Changes to a minibinder against a thaumatin-like protein

The starting design was a 65-residue minibinder modelled against a thaumatin-like protein from rosids.

Target: MSDKTFICLLVLFLAVTGGKSDVTFNFENNCLDNVWLSSSPSDGDLDPESGPGTLEIFDMPDPWTGSIWARTKCSANDSNYFSCETGDCRSGNLSCQGPQPTFPVTLLNFDIKQNVVSYEVSLVHGHNIAVRIQPDGGSLVGGSGPCPVVDCIQDISNVCPAPLVAKNENGAYVGCNSACDVLKDCNPNQYTQAFKQLCNLAHIFPGDSTPPLYKCSGAAVLGKITIANPMLETTFENYPKGKLLSRSLRLVQV

Starting binder: GRHGQKFNRANMSEDEMEILIRMIERQMRGLGLPLTAERLRSRLDFYHFPEDMIDKIVDVFRRNQ

Predicted structure:
Amino acid sequence: MSDKTFICLLVLFLAVTGGKSDVTFNFENNCLDNVWLSSSPSDGDLDPESGPGTLEIFDMPDPWTGSIWARTKCSANDSNYFSCETGDCRSGNLSCQGPQPTFPVTLLNFDIKQNVVSYEVSLVHGHNIAVRIQPDGGSLVGGSGPCPVVDCIQDISNVCPAPLVAKNENGAYVGCNSACDVLKDCNPNQYTQAFKQLCNLAHIFPGDSTPPLYKCSGAAVLGKITIANPMLETTFENYPKGKLLSRSLRLVQV
Amino acid sequence: GRHGQKFNRANMSEDEMEILIRMIERQMRGLGLPLTAERLRSRLDFYHFPEDMIDKIVDVFRRNQ
Repeated sequence: MSDKTFICLLVLFLAVTGGKSDVTFNFENNCLDNVWLSSSPSDGDLDPESGPGTLEIFDMPDPWTGSIWARTKCSANDSNYFSCETGDCRSGNLSCQGPQPTFPVTLLNFDIKQNVVSYEVSLVHGHNIAVRIQPDGGSLVGGSGPCPVVDCIQDISNVCPAPLVAKNENGAYVGCNSACDVLKDCNPNQYTQAFKQLCNLAHIFPGDSTPPLYKCSGAAVLGKITIANPMLETTFENYPKGKLLSRSLRLVQV
Repeated sequence: GRHGQKFNRANMSEDEMEILIRMIERQMRGLGLPLTAERLRSRLDFYHFPEDMIDKIVDVFRRNQ
């Protein structure tokens, strides 16, 4: 039952570049559970707690190079030590204070400079939650047309090999480790091929160049959508609660 | 550090609606565009706001014109 609780998070970003404004990110939690957003370096702290249906709008510094990720299944113990089942930052606190996340964790990596944003979804350190980065407007640097979406929204648990499965203390699936981290095999292999087939818009292993690292210039970025695999859309719970109920009723009508 | 501005898309006070409208207006000005009710509605739909909440936020925008 709990093995499916972590397949549904979409993190979106905004880049607003009309005139000389800072880059703006929007983060949408379109899942039924809380997630706890984090960044490294921590000098660009997000408000970590993101409840179901939450939209968080945050201006990022320029320049900024770093990672954003979501921690899952977080709680404080009896001594008020805060920790998470995935993506934990080992701070003991709601706020991360510099350490890299524990793995597995889906990483959103950015390089912001002079109102140009490089962006990627990275599974080099595994996968813990579905994500999508959707630019809003802007121009693809080195090409023509709009800045592309990148994501990994498919259910990785369906292809996670047994040696790479991460489980919590109760034996429930919480994520899928990378072969690079667990097996010390950082080259393309049969494990990375399976992940790439499901999430062809994510970087799977160190040095993965497919898709290319996109750079987006001159854009306000608007994006949101949490998409589960097709089996989960009939129970899809990432819309505001009133809208979700209406969609569920429509899908039952055959 | 910096702090995000958070909104519960299913339940917002009018004060929160006004804050969101000002943030969207700032984004539009950065693009060289005035905020209109039609652009506001389109942006809220893109953020997956419920239709009844979109109506409320657009009404707040119109009252403040």

All structures and effects on binding were computed rather than measured, and may be mistaken.

The binder's first strand paired with a target strand, Q5 and F7 making backbone hydrogen bonds to target I57 and L55. Binder K6, R9 and R43 formed salt bridges with target D47, E28 and D136, respectively, while the second helix lay against target Q134 and L222 to K224. Each round changed the binder and was compared with the incumbent, the best design so far.

Round 1. F46D replaced a second-helix ring that packed against target Q134, L222, G223 and K224. The prediction was essentially unchanged, and the incumbent stayed. The binder shifted and D46 made a backbone hydrogen bond to target K224, suggesting that the ring's packing was replaceable.

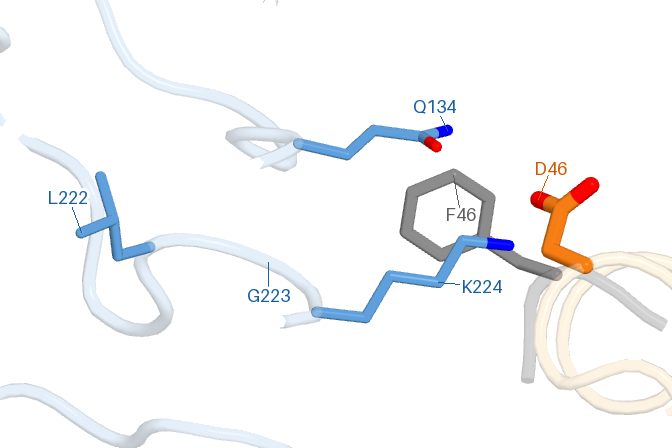
F46D near target Q134 and L222 to K224, with the old side chain gray, the new one orange and target residues blue. Each close-up shows one of several predicted models, with close polar atoms joined by dashes; the text goes by what most predictions agree on, which may be fewer bonds.

Round 2. R9M/G30A changed a loop arginine, which bonded to target E28, N29, N30 and G53, and a first-helix glycine that grazed target G18. The pair was expected to reduce affinity. M9 kept the packing and backbone pairing but lost the side-chain bonds, A30 made no steady contact, and binder F7 slipped off target I57. Losing arginine's polar tip was a plausible cause, though not isolated.

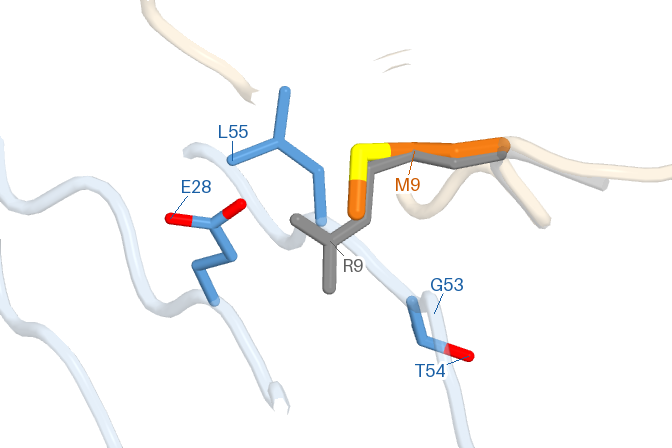
R9M near target E28, G53 and L55, with the old binder laid onto the new pose.

Round 3. F7Y/F46N altered the strand residue resting on target I57 and the helix ring beside target Q134. The variant came out far behind in the prediction, with no reliable placement on the target. Since position 46 had tolerated aspartate, suspicion fell on tyrosine's hydroxyl beside a nonpolar side chain.

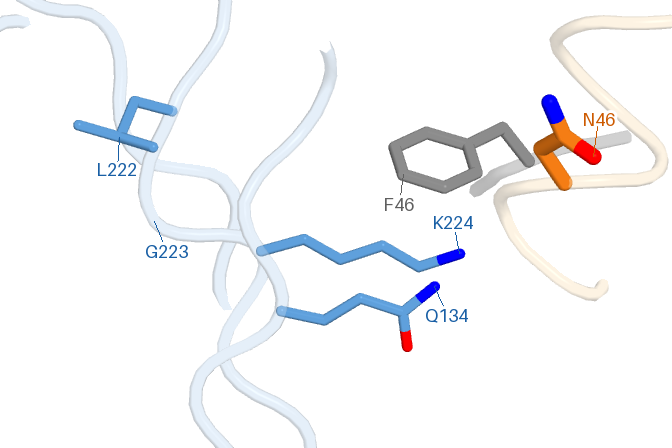
F46N near target Q134, L222, G223 and K224.

Round 4. F7Y/R43N paired the same tyrosine with replacement of the arginine that bridged to target D136. This was computed to be strongly unfavorable. Again no dependable pose emerged, and either the hydroxyl or the missing charge could have contributed.

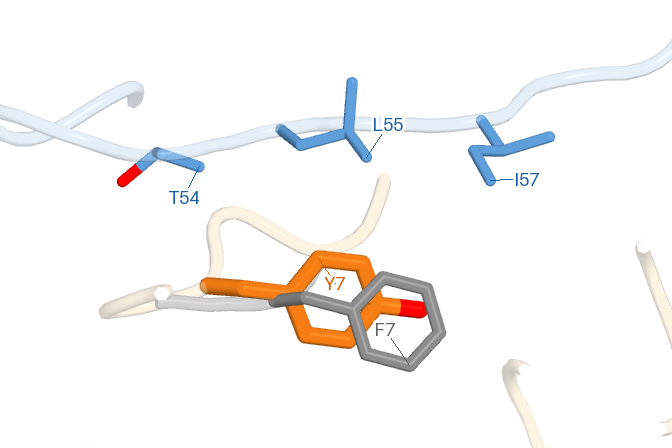
F7Y near target T54, L55 and I57, with the variant laid onto the earlier pose.

Round 5. L31E put an acid in the first helix, where leucine packed on target A220. It was expected to hurt binding. E31 still touched A220 and binder R2 gained contact with target D59, but alanine's methyl group probably offered a carboxylate little in return for shedding water.

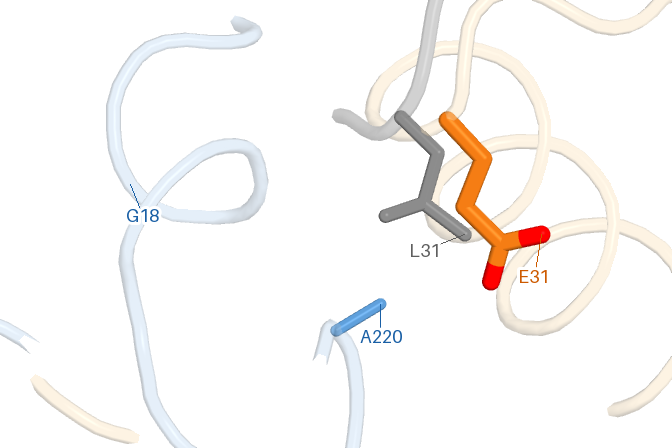
L31E near target G18 and A220.

Round 6. G4H/R9L changed a glycine that skimmed target D47 and E56 to F58, along with the arginine bridging to target E28. The pair came out behind in the prediction. H4 hydrogen-bonded to target D45 and E56, and binder R2 and H3 gained contacts, but L9 could not make arginine's side-chain bonds. That loss may have outweighed the gains, although histidine could also have carried a cost.

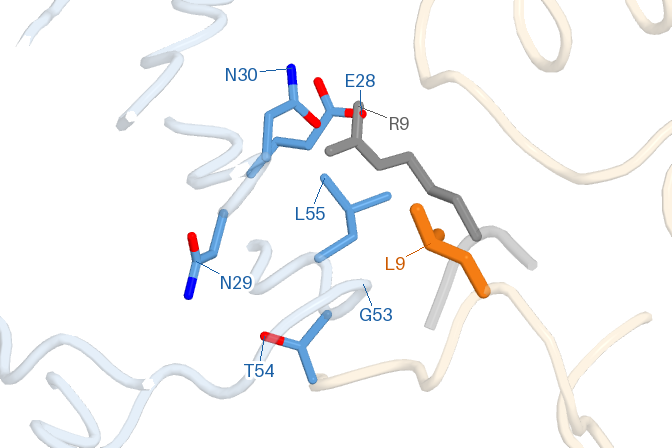
R9L near target E28, N29, N30, G53 and L55.

Round 7. H3R replaced a histidine near the binder's N-terminus that only brushed target D45. The change was expected to enhance affinity, and this design became the incumbent. In a shifted pose, R3 formed salt bridges with target D43 and D45, packed on F58 and hydrogen-bonded to the D59 backbone. A long, positive side chain apparently suited this acidic patch.

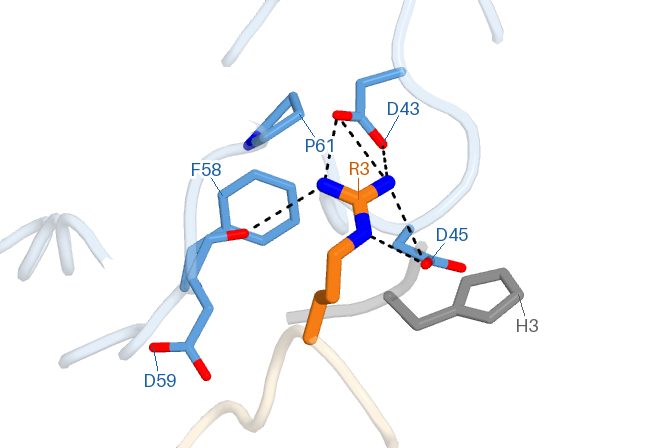
H3R near target D43, D45, F58 and D59, with the old binder laid onto the new pose.

Round 8. R9A/F49W shortened the arginine at target E28 and enlarged a loop ring that rested on target L55. Together they were expected to reduce affinity sharply. The variant could not be placed with confidence, perhaps because of lost polar bonds, crowding by tryptophan, or both.

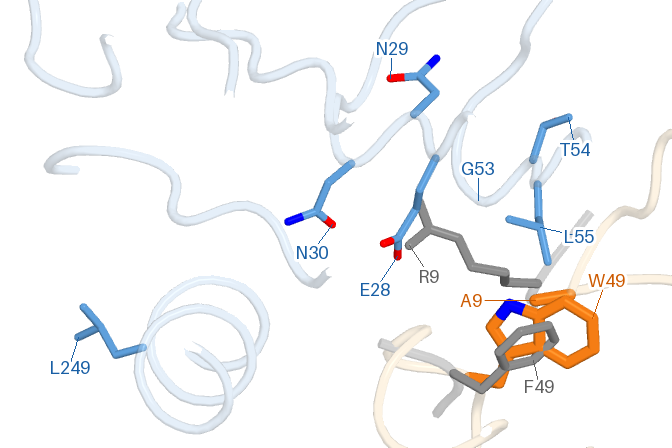
R9A/F49W near target E28, N30, G53 and L55.

Round 9. R3K/H48L exchanged the arginine at target D43 and D45 and a loop histidine that, in the incumbent, hydrogen-bonded to target E28. The result was computed to be unfavorable. K3 made only glancing contact, while L48 left E28 and packed on target K241. Positive charge alone seemed unable to reproduce arginine's contacts, but either change could explain the setback.

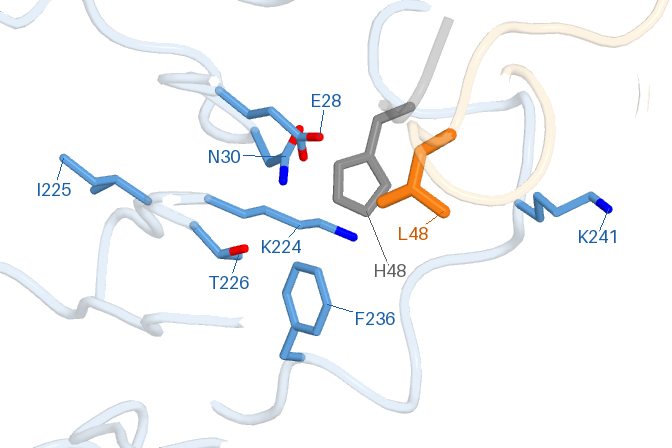
H48L near target E28, K224 and K241.

Round 10. G4H was tried alone, at a glycine now lightly touching target I57 and F58. It came out behind in the prediction. Yet H4 hydrogen-bonded to target D45 and E56, and binder R2 and Y47 gained polar contacts. The contacts did not explain the result; glycine's backbone freedom may have mattered.

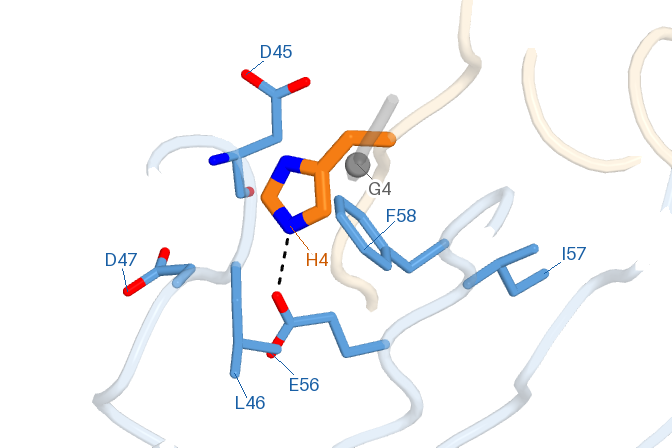
G4H near target D45, D47, E56 and F58.

Round 11. R43G removed the second-helix side chain that paired with target D136. Affinity was expected to fall. G43 had no lasting target contact and the binder moved. The lost salt bridge was a likely reason, and glycine also tends to destabilize helices.

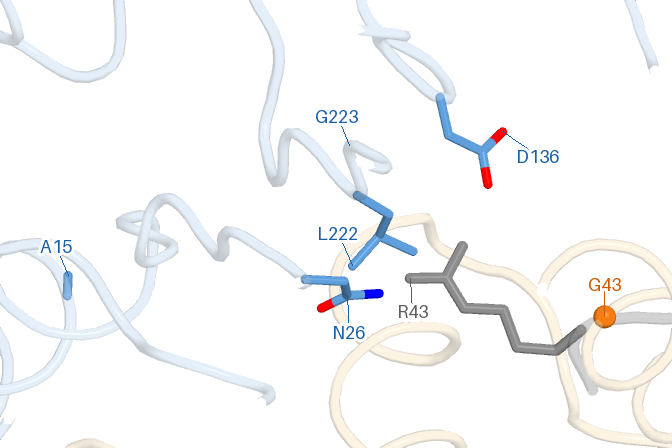
R43G near target N26, D136 and L222.

Round 12. Q5G/R9L changed the strand residue paired with target I57 and the arginine at target E28. The combination was computed to be highly unfavorable. Both positions kept their backbone bonds, but arginine's side-chain bonds disappeared and binder K6 left target T54. A more flexible strand may have compounded the loss at position 9.

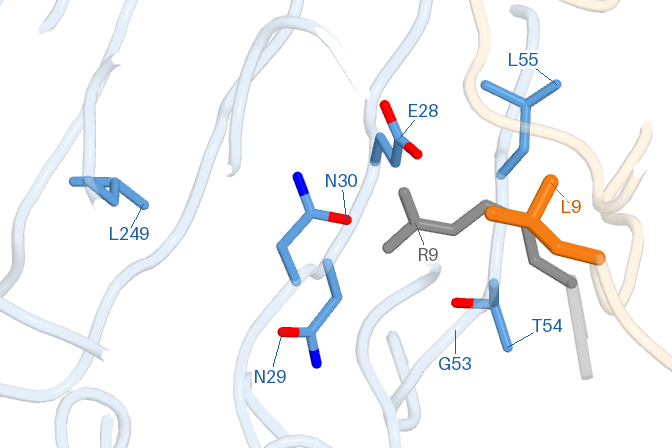
R9L near target E28, N30, G53 and L55.

Round 13. K6R replaced a strand lysine that packed on target D47, T54 and E56, bridged to D47 and bonded to the E49 backbone. The swap was expected to hurt. R6 kept the polar bonds but lost packing on D47 and E56, and binder F46 came off target K224 as the pose moved. The slimmer lysine probably fitted better.

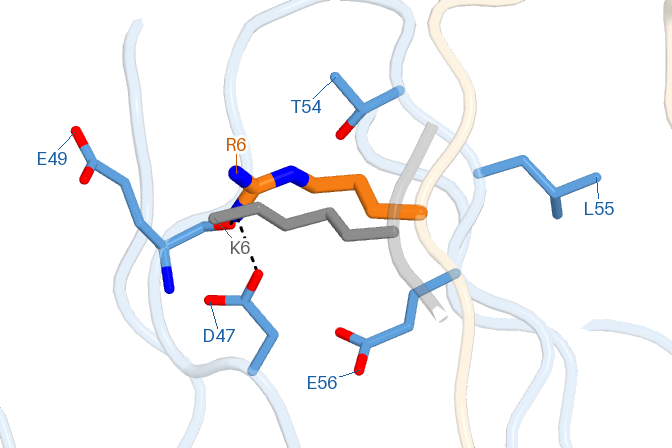
K6R near target D47, E49, T54 and E56.

Round 14. F49L trimmed the loop ring lying on target L55. Predicted affinity stayed about level, and the incumbent was kept. L49 scarcely reached L55 in the shifted pose, suggesting that this packing contributed little.

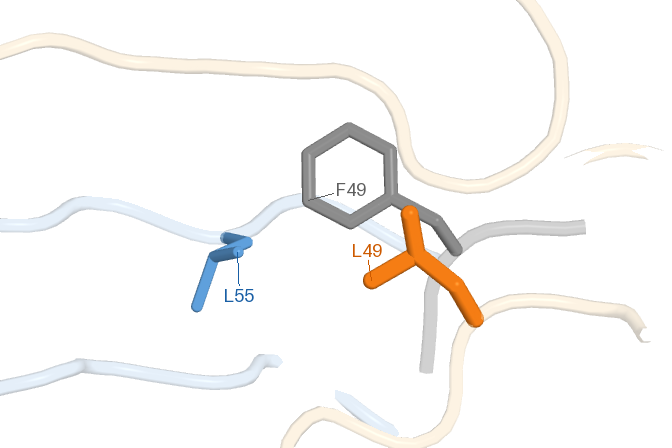
F49L beside target L55.

Round 15. F7Y/N8F changed the ring on target I57 and its strand neighbor, which grazed target P52 and G53. The design fell far behind in the prediction and had no trustworthy pose. Every variant containing F7Y had now lost its placement, implicating the hydroxyl, although that change was never tested alone.

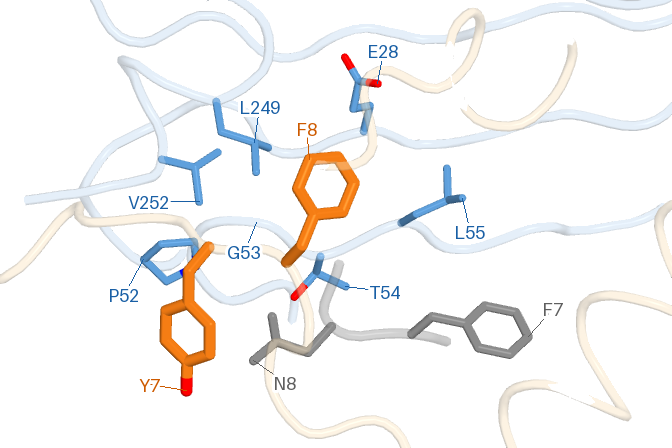
F7Y/N8F near target P52, G53 and L55, with the variant laid onto the earlier pose.

Round 16. F46W/Y47I altered adjacent second-helix residues: F46 packed on target Q134, D136 and K224, while Y47 hydrogen-bonded to target N26 and touched L55. The pair was expected to help and was carried forward. The binder shifted, both new side chains packed on target F13, and W46 kept contact with Q134. Added nonpolar packing may have been responsible, but neither change could be credited separately.

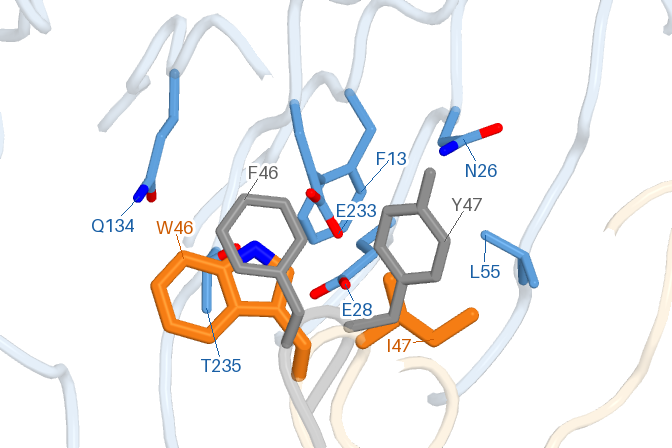
F46W/Y47I near target F13, N26, L55 and Q134.

Round 17. Q5V/R39N changed the strand residue backbone-paired with target I57 and a second-helix arginine with no steady target contact. This came out ahead in the prediction and became the incumbent. V5 kept the pairing and N39 stayed clear of the target, so the contacts offered no explanation. Valine's preference for strands was one possibility.

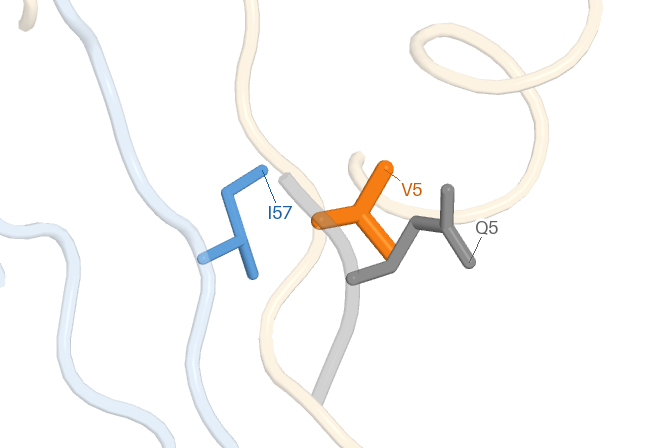
Q5V beside target I57.

The best design carried H3R/Q5V/R39N/F46W/Y47I. It had a confidently modelled interface and came out far ahead of the start in the prediction.

Final binder: GRRGVKFNRANMSEDEMEILIRMIERQMRGLGLPLTAENLRSRLDWIHFPEDMIDKIVDVFRRNQ

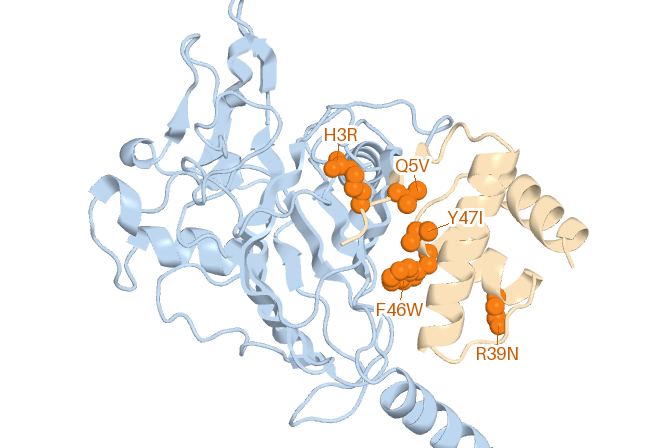
The final complex, with the target pale blue, the binder pale orange and side chains that differ from the start as orange spheres.

In this model, binder W46 packed on target Q134, D136, G223 and K224, and binder R26 bridged to target D59. R3 retained only packing on target D45, and the contacts with target F13 were gone, which left the explanations for rounds 7 and 16 tentative.

Overall, the predictions favored a binder strand paired with target L55 and I57, with a strand-forming residue at position 5 and phenylalanine at 7. Around it they favored positive side chains facing target acids: arginine at 3 near D45, lysine at 6 for D47, arginine at 9 for E28 and its neighbors, and arginine at 43 for D136. The evidence for positions 5, 7 and 9 came only from paired changes. Tryptophan at 46 with isoleucine at 47 was favored as a pair, while aspartate at 46 and leucine at 49 were tolerated. The predictions argued against histidine at 4, arginine at 6, glutamate at 31 and glycine at 43, and against every combination that put tyrosine at 7 or removed arginine from 9.